Researcher: The target is protein FAM136A from Mamiellaceae: MSGVQLKAVQDLQAQLTKVMEELDHKVFRPQQKAAFQCSIKCTDLRGPQEEMHACLAKCGEPIQRHEAAVMGELQEFQHRVQRCVQQCQDKQATTQDQGKFDKCVSECAVFYQKELASLKPQLMKKR

The starting design is a 65-residue minibinder: NIYLVYIKFQLFLAIIEIKTDDKSGKEGAKSFKEKLERMEEETDDEEEPDQIKQALRAFEEILSR

Predicted starting complex, target first:
């Protein structure tokens, strides 16, 4: 098996790692900071305790929504990659050709690198 | 937890890499497993340790075959 075919899978793996690092740095940490700042203001309320607790719950909603959306999109992306590889597995079961399997998987990895690049702006988008 | 989704995806890719090139795939899987072990040692979150432990057992299984 050539190193070119393994490299395609490794490149997809590295790209995923980089996307996760950018989400952490550019999206989730700033959102968490904003949620803490929002919560601090809630302690200035002069109404009943229930008013402050409702305020605190609201401060966390934006990051919770963004996390849920990103999680759903990444899970769907993973399912699509899995389906592509499963088709390669199914073909190997009938042909028993390891070289064709490796090439098929490499083609999945190359295709989904492009799909991940297209998905990244959607993952980063403010909610 | 988004990080757990990422870890599961990494496990999936490691399995593929091992099927493609057993030696190189296992080297990468071992490296990632060691990163997870360091993270588990640094966390107090009871829920995350259990799910991370499941991932660690899966990595150990594929490395031991």
């Amino acid at each position: 098996m050539s190193g070119v075919q393994l490299k395609a899978v490794q490149d997809l793996q590295a790209q995923l790692t980089k996307v996760m690092e950018e989400l952490d740095h550019k999206v989730f940490r700033p959102q968490q900071k904003a949620a803490f700042q929002c919560s601090i203001k809630c302690t200035d309320l002069r109404g009943p305790q229930e008013e402050m607790h409702a305020c605190l719950a609201k401060c966390g909603e934006p990051i919770q929504r963004h996390e849920a959306a990103v999680m759903g999109e990444l899970q769907e992306f993973q399912h699509r990659v899995q389906r592509c590889v499963q088709q390669c597995q199914d073909k190997q079961a009938t042909t028993q050709d390891q070289g064709k399997f490796d090439k098929c998987v490499s083609e999945c990895a190359v295709f989904y690198q492009k799909e991940l690049a297209s998905l990244k702006p959607q993952l980063m988008k403010k909610r | 937890n988004i990080y757990l989704v990422y870890i599961k995806f990494q496990l999936f890719l490691a399995i593929i890499e091992i099927k493609t090139d057993d030696k190189s795939g296992k080297e990468g899987a071992k490296s990632f497993k060691e990163k997870l072990e360091r993270m588990e040692e640094e966390t107090d979150d009871e829920e995350e340790p259990d799910q991370i432990k499941q991932a660690l057992r899966a990595f150990e299984e594929i490395l031991s075959r």

Where do they meet?

Modeller: Every structure and binding effect here comes from computation, with nothing measured. The binder's first helix lies across the target's helices. At one end, binder I2 sits against target M20, F28 and V70. Midway, binder F9 nestles among target L16, F77 and V81, while binder Y6 and Q10 hydrogen-bond to target T17. The far end reaches target L6, V9 and F101.

Researcher: Binder E17 rests against target L6 and V9. What does E17A do?

Modeller: It is predicted to improve binding and is carried forward. Alanine only grazes target L6, V9 and Q13, but binder Q10 gains contact with target L16, and binder L13 with target L12. An acid may sit poorly beside these hydrophobic side chains.

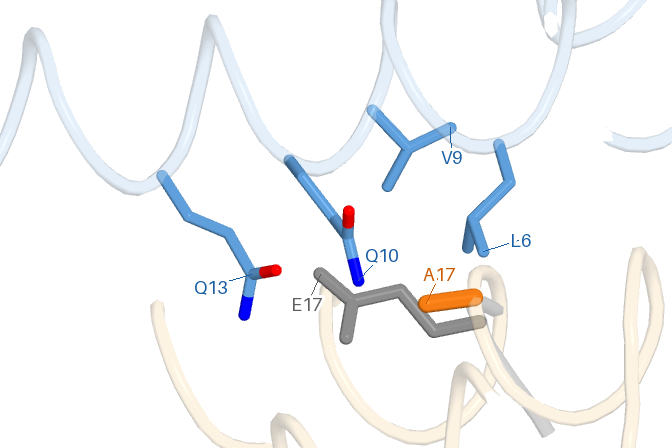
E17A near target L6, V9 and Q13, with the old side chain gray, the new one orange and target residues blue. Only one of the repeated predictions is pictured each time, with dashes for its possible hydrogen bonds; a bond that most other predictions lack is treated as absent in the text.

Researcher: What about A14L with K35R? Binder A14 brushes target Q13, and binder K35, on the second helix, brushes target T17.

Modeller: Predicted binding is greatly reduced against the best design so far. The leucine meets target Q13 and the arginine forms a salt bridge with target E21, while binder K19 loses target F101. These contacts hardly explain so large a drop.

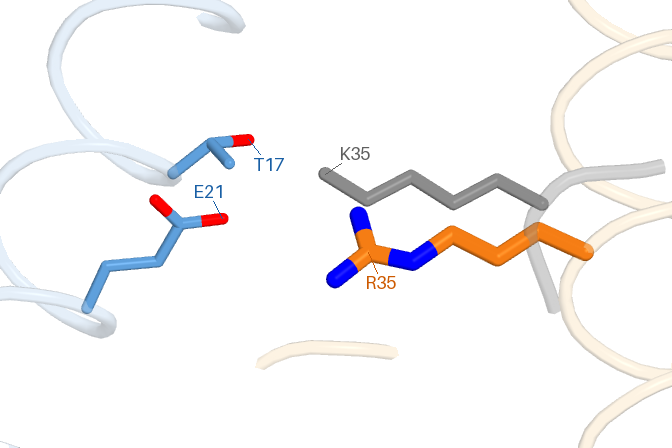
K35R beside target T17 and E21.

Researcher: And V5I with F9I? The valine touches target M71 and Q75, the phenylalanine target L16, F77, Q78 and V81.

Modeller: Predicted binding is about unchanged, and neither swap is kept. Binder I5 adds target L74, while binder I9 loses target F77 and V81. Gains and losses may cancel.

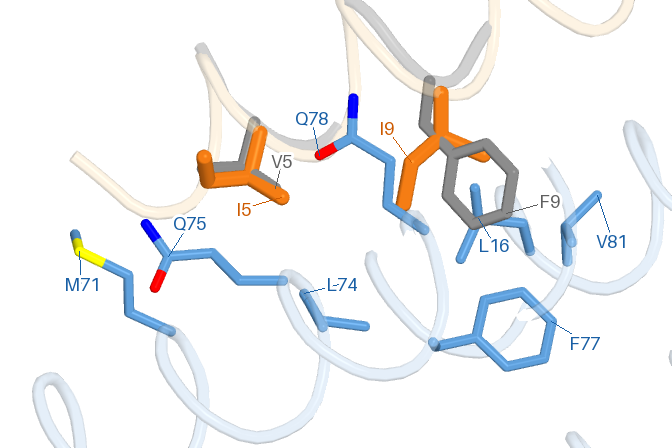
V5I and F9I among target L16, L74, F77 and V81.

Researcher: Binder D21, in the loop after the first helix, leans on target L6. How does D21W fare?

Modeller: It is predicted to bind far worse. The design has no reliable placement, so contacts offer no explanation. The loop may not accommodate a bulky ring.

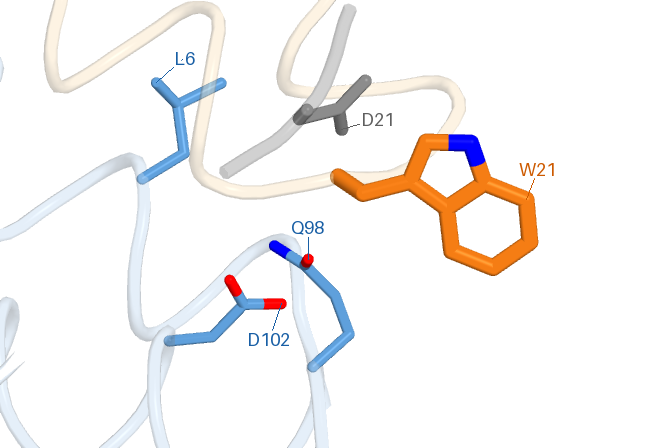
D21W near target L6, Q98 and D102.

Researcher: Take I2L, F12Y and A17R together. Binder I2 touches the target's M20 patch and E67, binder F12 meets target Q82 and V85, and binder A17 skims target L6, V9 and Q13.

Modeller: The combination is expected to reduce affinity. The arginine reaches target V9 and Q10 and hydrogen-bonds to target Q13. However, the leucine loses target E67, the tyrosine loses target V85, and binder I16 and D21 lose target V105 and L6, respectively. Those losses may outweigh the gain, but no single swap can be blamed.

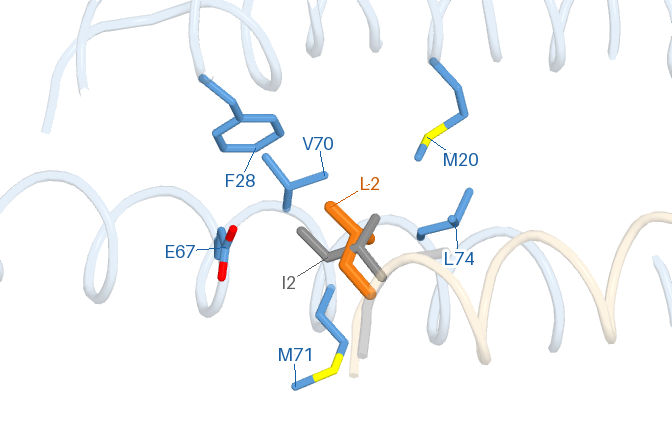
I2L among target M20, F28, E67 and V70.

Researcher: What of F9S with D21E? The ring sits among target L16, F77 and V81, and the aspartate against target L6.

Modeller: The pair is predicted to be very harmful, and the binder's position becomes uncertain. Serine probably leaves a hydrophobic pocket unfilled, though the loop swap could contribute.

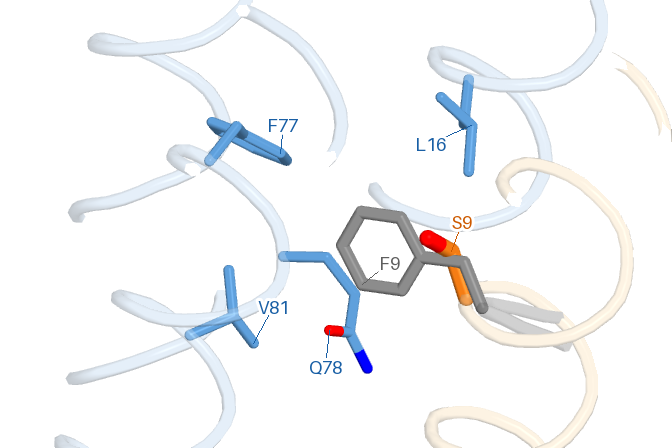
F9S with target L16, F77, Q78 and V81.

Researcher: How about F12Y, T20Q and L56I? Binder F12 touches target Q82 and V85, binder T20 now touches target D102, and binder L56, on the third helix, makes no lasting target contact.

Modeller: This is predicted to bind better and becomes the best design so far. The glutamine spans target L6, D102 and V105 and hydrogen-bonds to the target's D102 backbone. The other swapped positions gain no contacts, so glutamine's reach is a plausible cause, though it is not isolated.

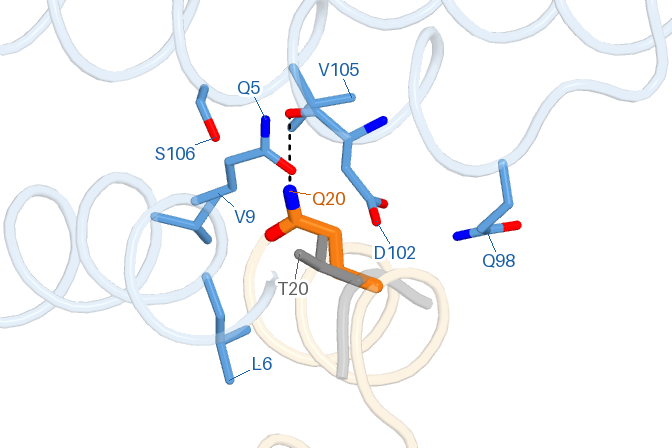
T20Q among target L6, D102 and V105.

Researcher: Suppose Q20E replaces that bridging glutamine, alongside K8R, where the lysine grazes target Q78.

Modeller: Predicted binding stays about level, and the pair is not adopted. The arginine still only grazes target Q78. The glutamate shifts to target K7 and V9, hydrogen-bonding to target S106 and the backbone of target A8 and V9, while binder K19 loses its bond to target Q98. One polar arrangement seems to replace another.

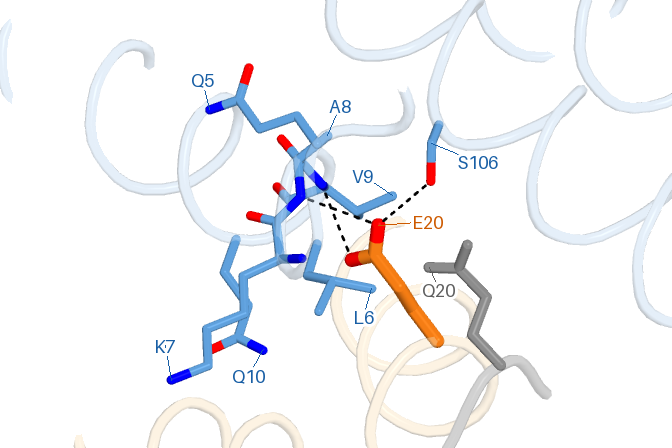
Q20E near target K7, A8, V9 and S106.

Researcher: What happens with V5L and L13Q? Binder V5 lies against target M71 and Q75, and binder L13 against target L12 and Q13.

Modeller: They are predicted to impair binding severely, leaving no dependable bound structure. Burying a polar group at binder position 13 may be costly, but crowding at position 5 is also possible.

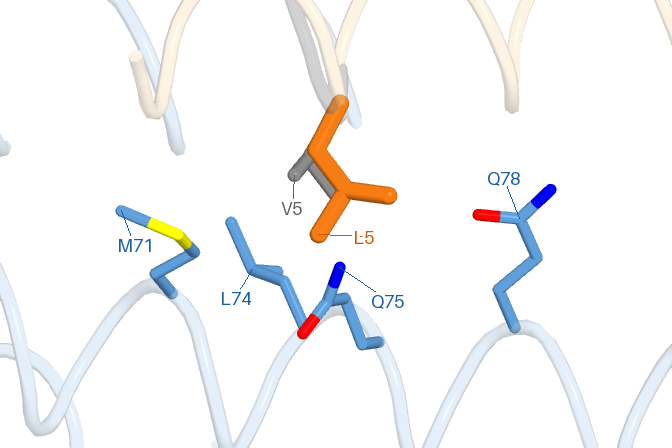
V5L, laid onto the earlier design's pose, near target M71, L74 and Q75.

Researcher: Binder Q10 hydrogen-bonds to target Q13 and T17 and touches target L16. What does Q10M do?

Modeller: It is predicted to be harmless, though it is not kept. Methionine gives up the side-chain hydrogen bonds but still contacts target Q13 and L16, and binder L13 gains target V9. Packing apparently compensates.

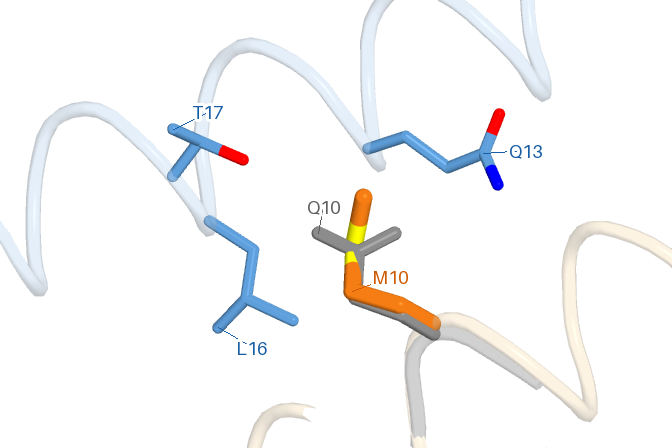
Q10M beside target Q13, L16 and T17.

Researcher: And I2L with S24E? The isoleucine occupies the target's M20 patch, and the serine, on the second helix, skims target L6 and Q10.

Modeller: Expected affinity is much the same, so neither is retained. Leucine keeps isoleucine's partners, as suits a similar side chain. The glutamate settles against target L6, while binder Q20 loses target V105, perhaps an even trade.

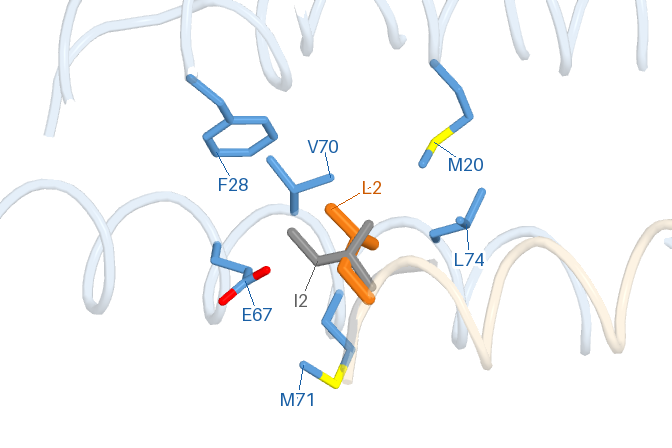
I2L with target M20, F28, V70 and M71.

Researcher: Binder I62, on the third helix, has no persistent contact with the target. What about I62A?

Modeller: Predicted binding is reduced. Alanine gains no target contact, so the interface gives no explanation. The larger side chain may support the binder's own fold.

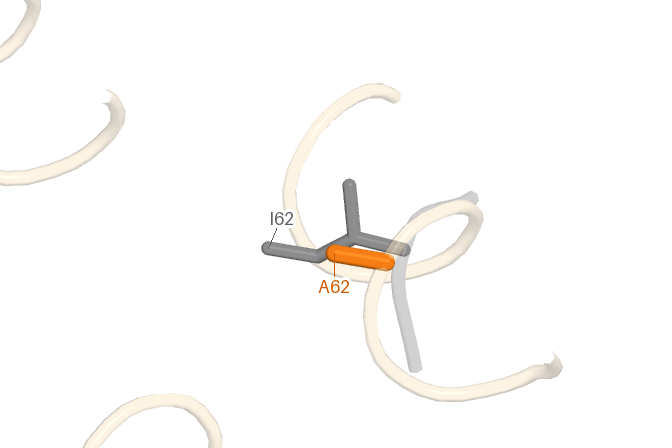
I62A, with no target residue close enough to draw.

Researcher: Consider L13N with K19L. Binder L13 touches target L12 and Q13, and the backbone of binder K19 hydrogen-bonds to target Q98.

Modeller: This design is predicted to bind much worse and cannot be placed with confidence. It again puts a polar residue at binder position 13, suggesting a need for hydrophobic character there, although both cases include another swap.

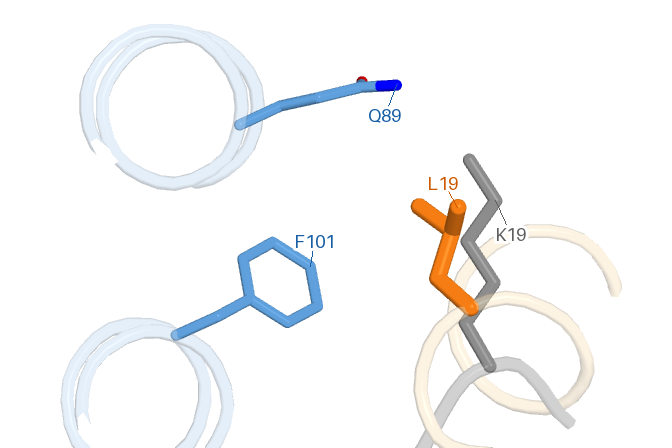
K19L near target Q89 and F101.

Researcher: Binder Y12 rests on target Q82 and V85. What if Y12F reverses the earlier swap?

Modeller: Predicted binding is essentially unchanged, and tyrosine stays. Phenylalanine has the same partners, so the hydroxyl seems dispensable. The earlier gain therefore probably comes from T20Q or L56I.

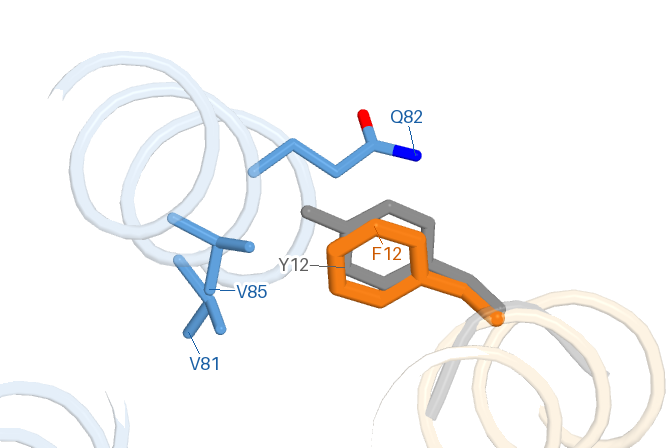
Y12F beside target V81, Q82 and V85.

Researcher: How does Q10L fare, replacing the glutamine that engages target Q13, L16 and T17?

Modeller: It is predicted to be harmful. Leucine keeps target Q13 but loses both the side-chain hydrogen bonds and target L16. Unbranched glutamine and methionine may reach where shorter, branched leucine cannot.

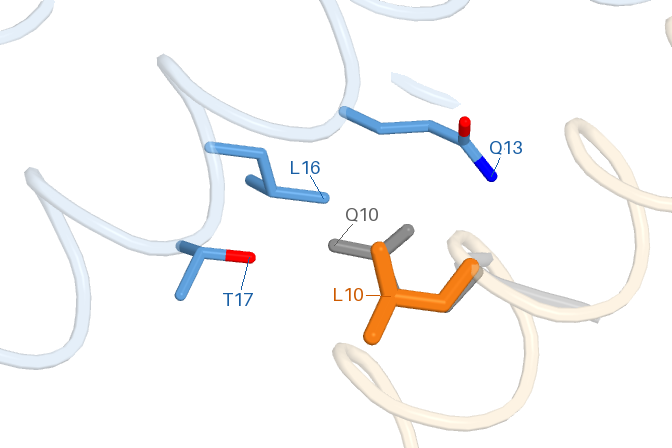
Q10L beside target Q13, L16 and T17.

Researcher: What of F9L, Y12F and S24A? Binder F9 fills the pocket by target F77, binder Y12 meets target Q82 and V85, and binder S24 brushes target L6 and Q10.

Modeller: Together they are predicted to be neutral and are not carried forward. Each new residue keeps its predecessor's partners, suggesting that the pocket does not require an aromatic ring.

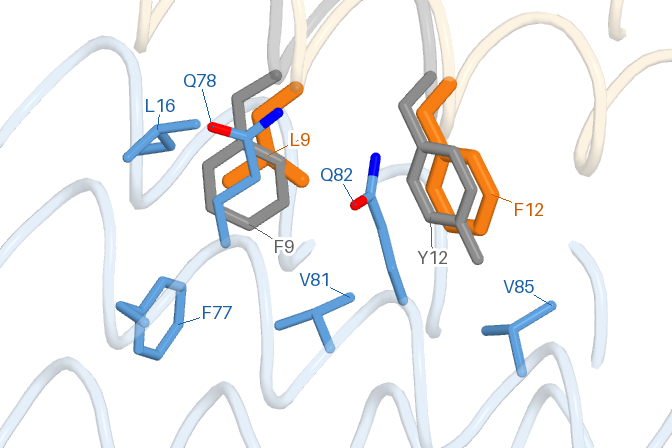
F9L and Y12F among target L16, F77, Q82 and V85.

Researcher: And Y12E with A17I? The tyrosine lies on target Q82 and V85, while the alanine just reaches target L6 and V9.

Modeller: Predicted binding hardly moves, so the best design so far stands. The glutamate trades the ring's packing for a hydrogen bond to target Q78, and binder Q20 loses target D102. The isoleucine's contacts with target V9 and Q10 may offset that.

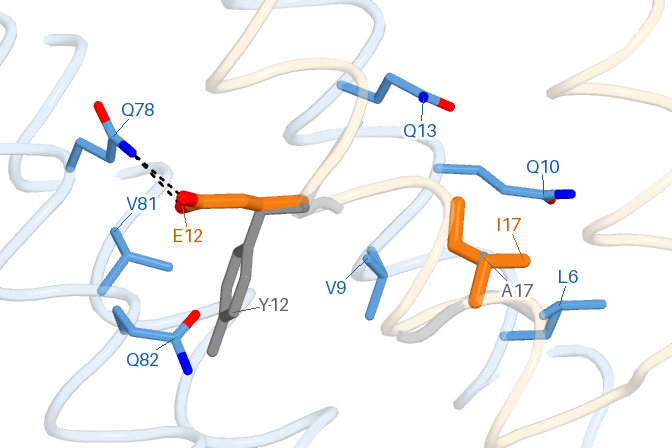
Y12E and A17I with target V9, Q10, Q78 and Q82.

Researcher: What about I2L with A17R? The isoleucine touches the target's M20 patch and E67, and the alanine grazes target L6 and V9.

Modeller: The pair is expected to enhance affinity and is kept. The leucine loses target E67, while the arginine lies along target V9 and Q10 and hydrogen-bonds to target Q13, making it the likelier contributor. This design differs from the earlier I2L, F12Y and A17R design only by T20Q and L56I, so the surrounding sequence appears to matter.

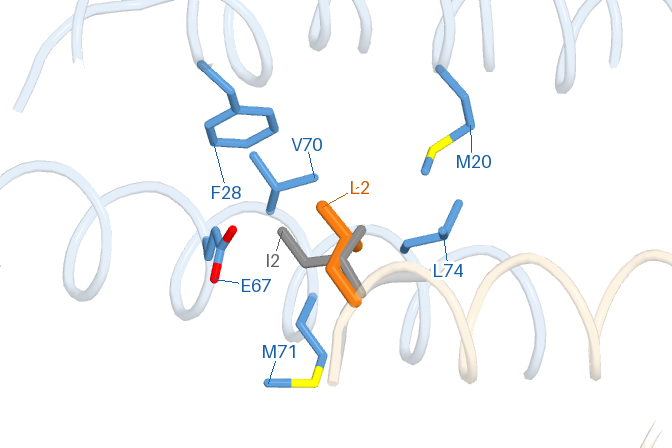
I2L among target M20, F28, E67 and M71.

Researcher: How do F9M and A14W fare? Binder F9 now touches target L16, L74, F77, Q78 and V81, and binder A14 skims target Q13.

Modeller: Predicted binding is about unchanged, and neither is adopted. Methionine loses target L74 and V81, while tryptophan presses against target Q13, possibly making up the difference.

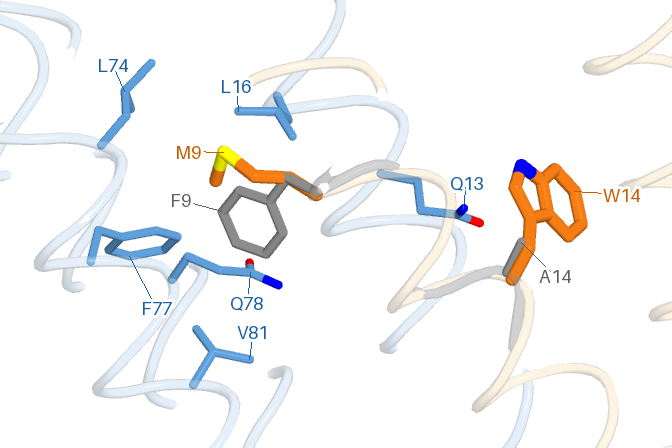
F9M and A14W near target Q13, L74, F77 and V81.

Researcher: Which design is best overall?

Modeller: The one carrying I2L, F12Y, E17R, T20Q and L56I. Its interface is modelled with confidence, and it is predicted to bind far better than the start: NLYLVYIKFQLYLAIIRIKQDDKSGKEGAKSFKEKLERMEEETDDEEEPDQIKQAIRAFEEILSR

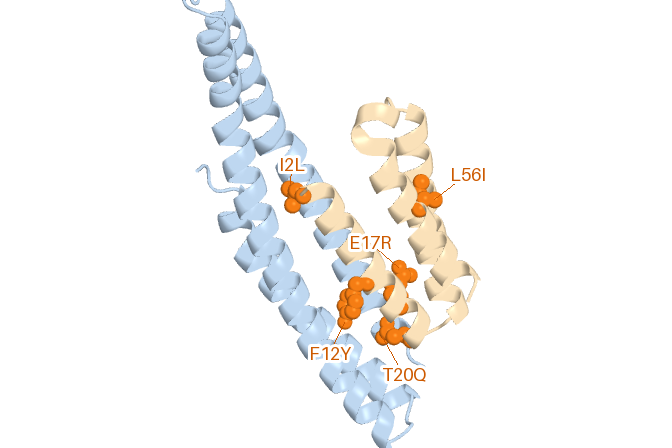
The whole final complex, with the target pale blue, the binder pale orange and side chains that differ from the start as orange spheres.

Researcher: So what does this target want from a binder?

Modeller: The predictions favor a helix with a hydrophobic face at binder positions 2, 5, 9, 13 and 16. Leucine or isoleucine at 2 suits target M20 and F28, valine or isoleucine at 5 suits target M71, and isoleucine at 16 meets target V85. Position 9 takes a sizeable hydrophobic side chain, not necessarily aromatic, and 13 is best left as leucine.

Around that face, they favor side chains that both pack and hydrogen-bond: binder Y6 and Q10 by target T17, binder R17 by target Q13, and binder Q20 between target L6 and D102. Methionine also serves at binder position 10, and position 12 is fairly tolerant.

On the binder, they argue against leucine at 10, glutamate at 17, tryptophan at loop position 21 and alanine at 62. Polar residues at 9 or 13 also look risky, though that evidence comes only from paired swaps.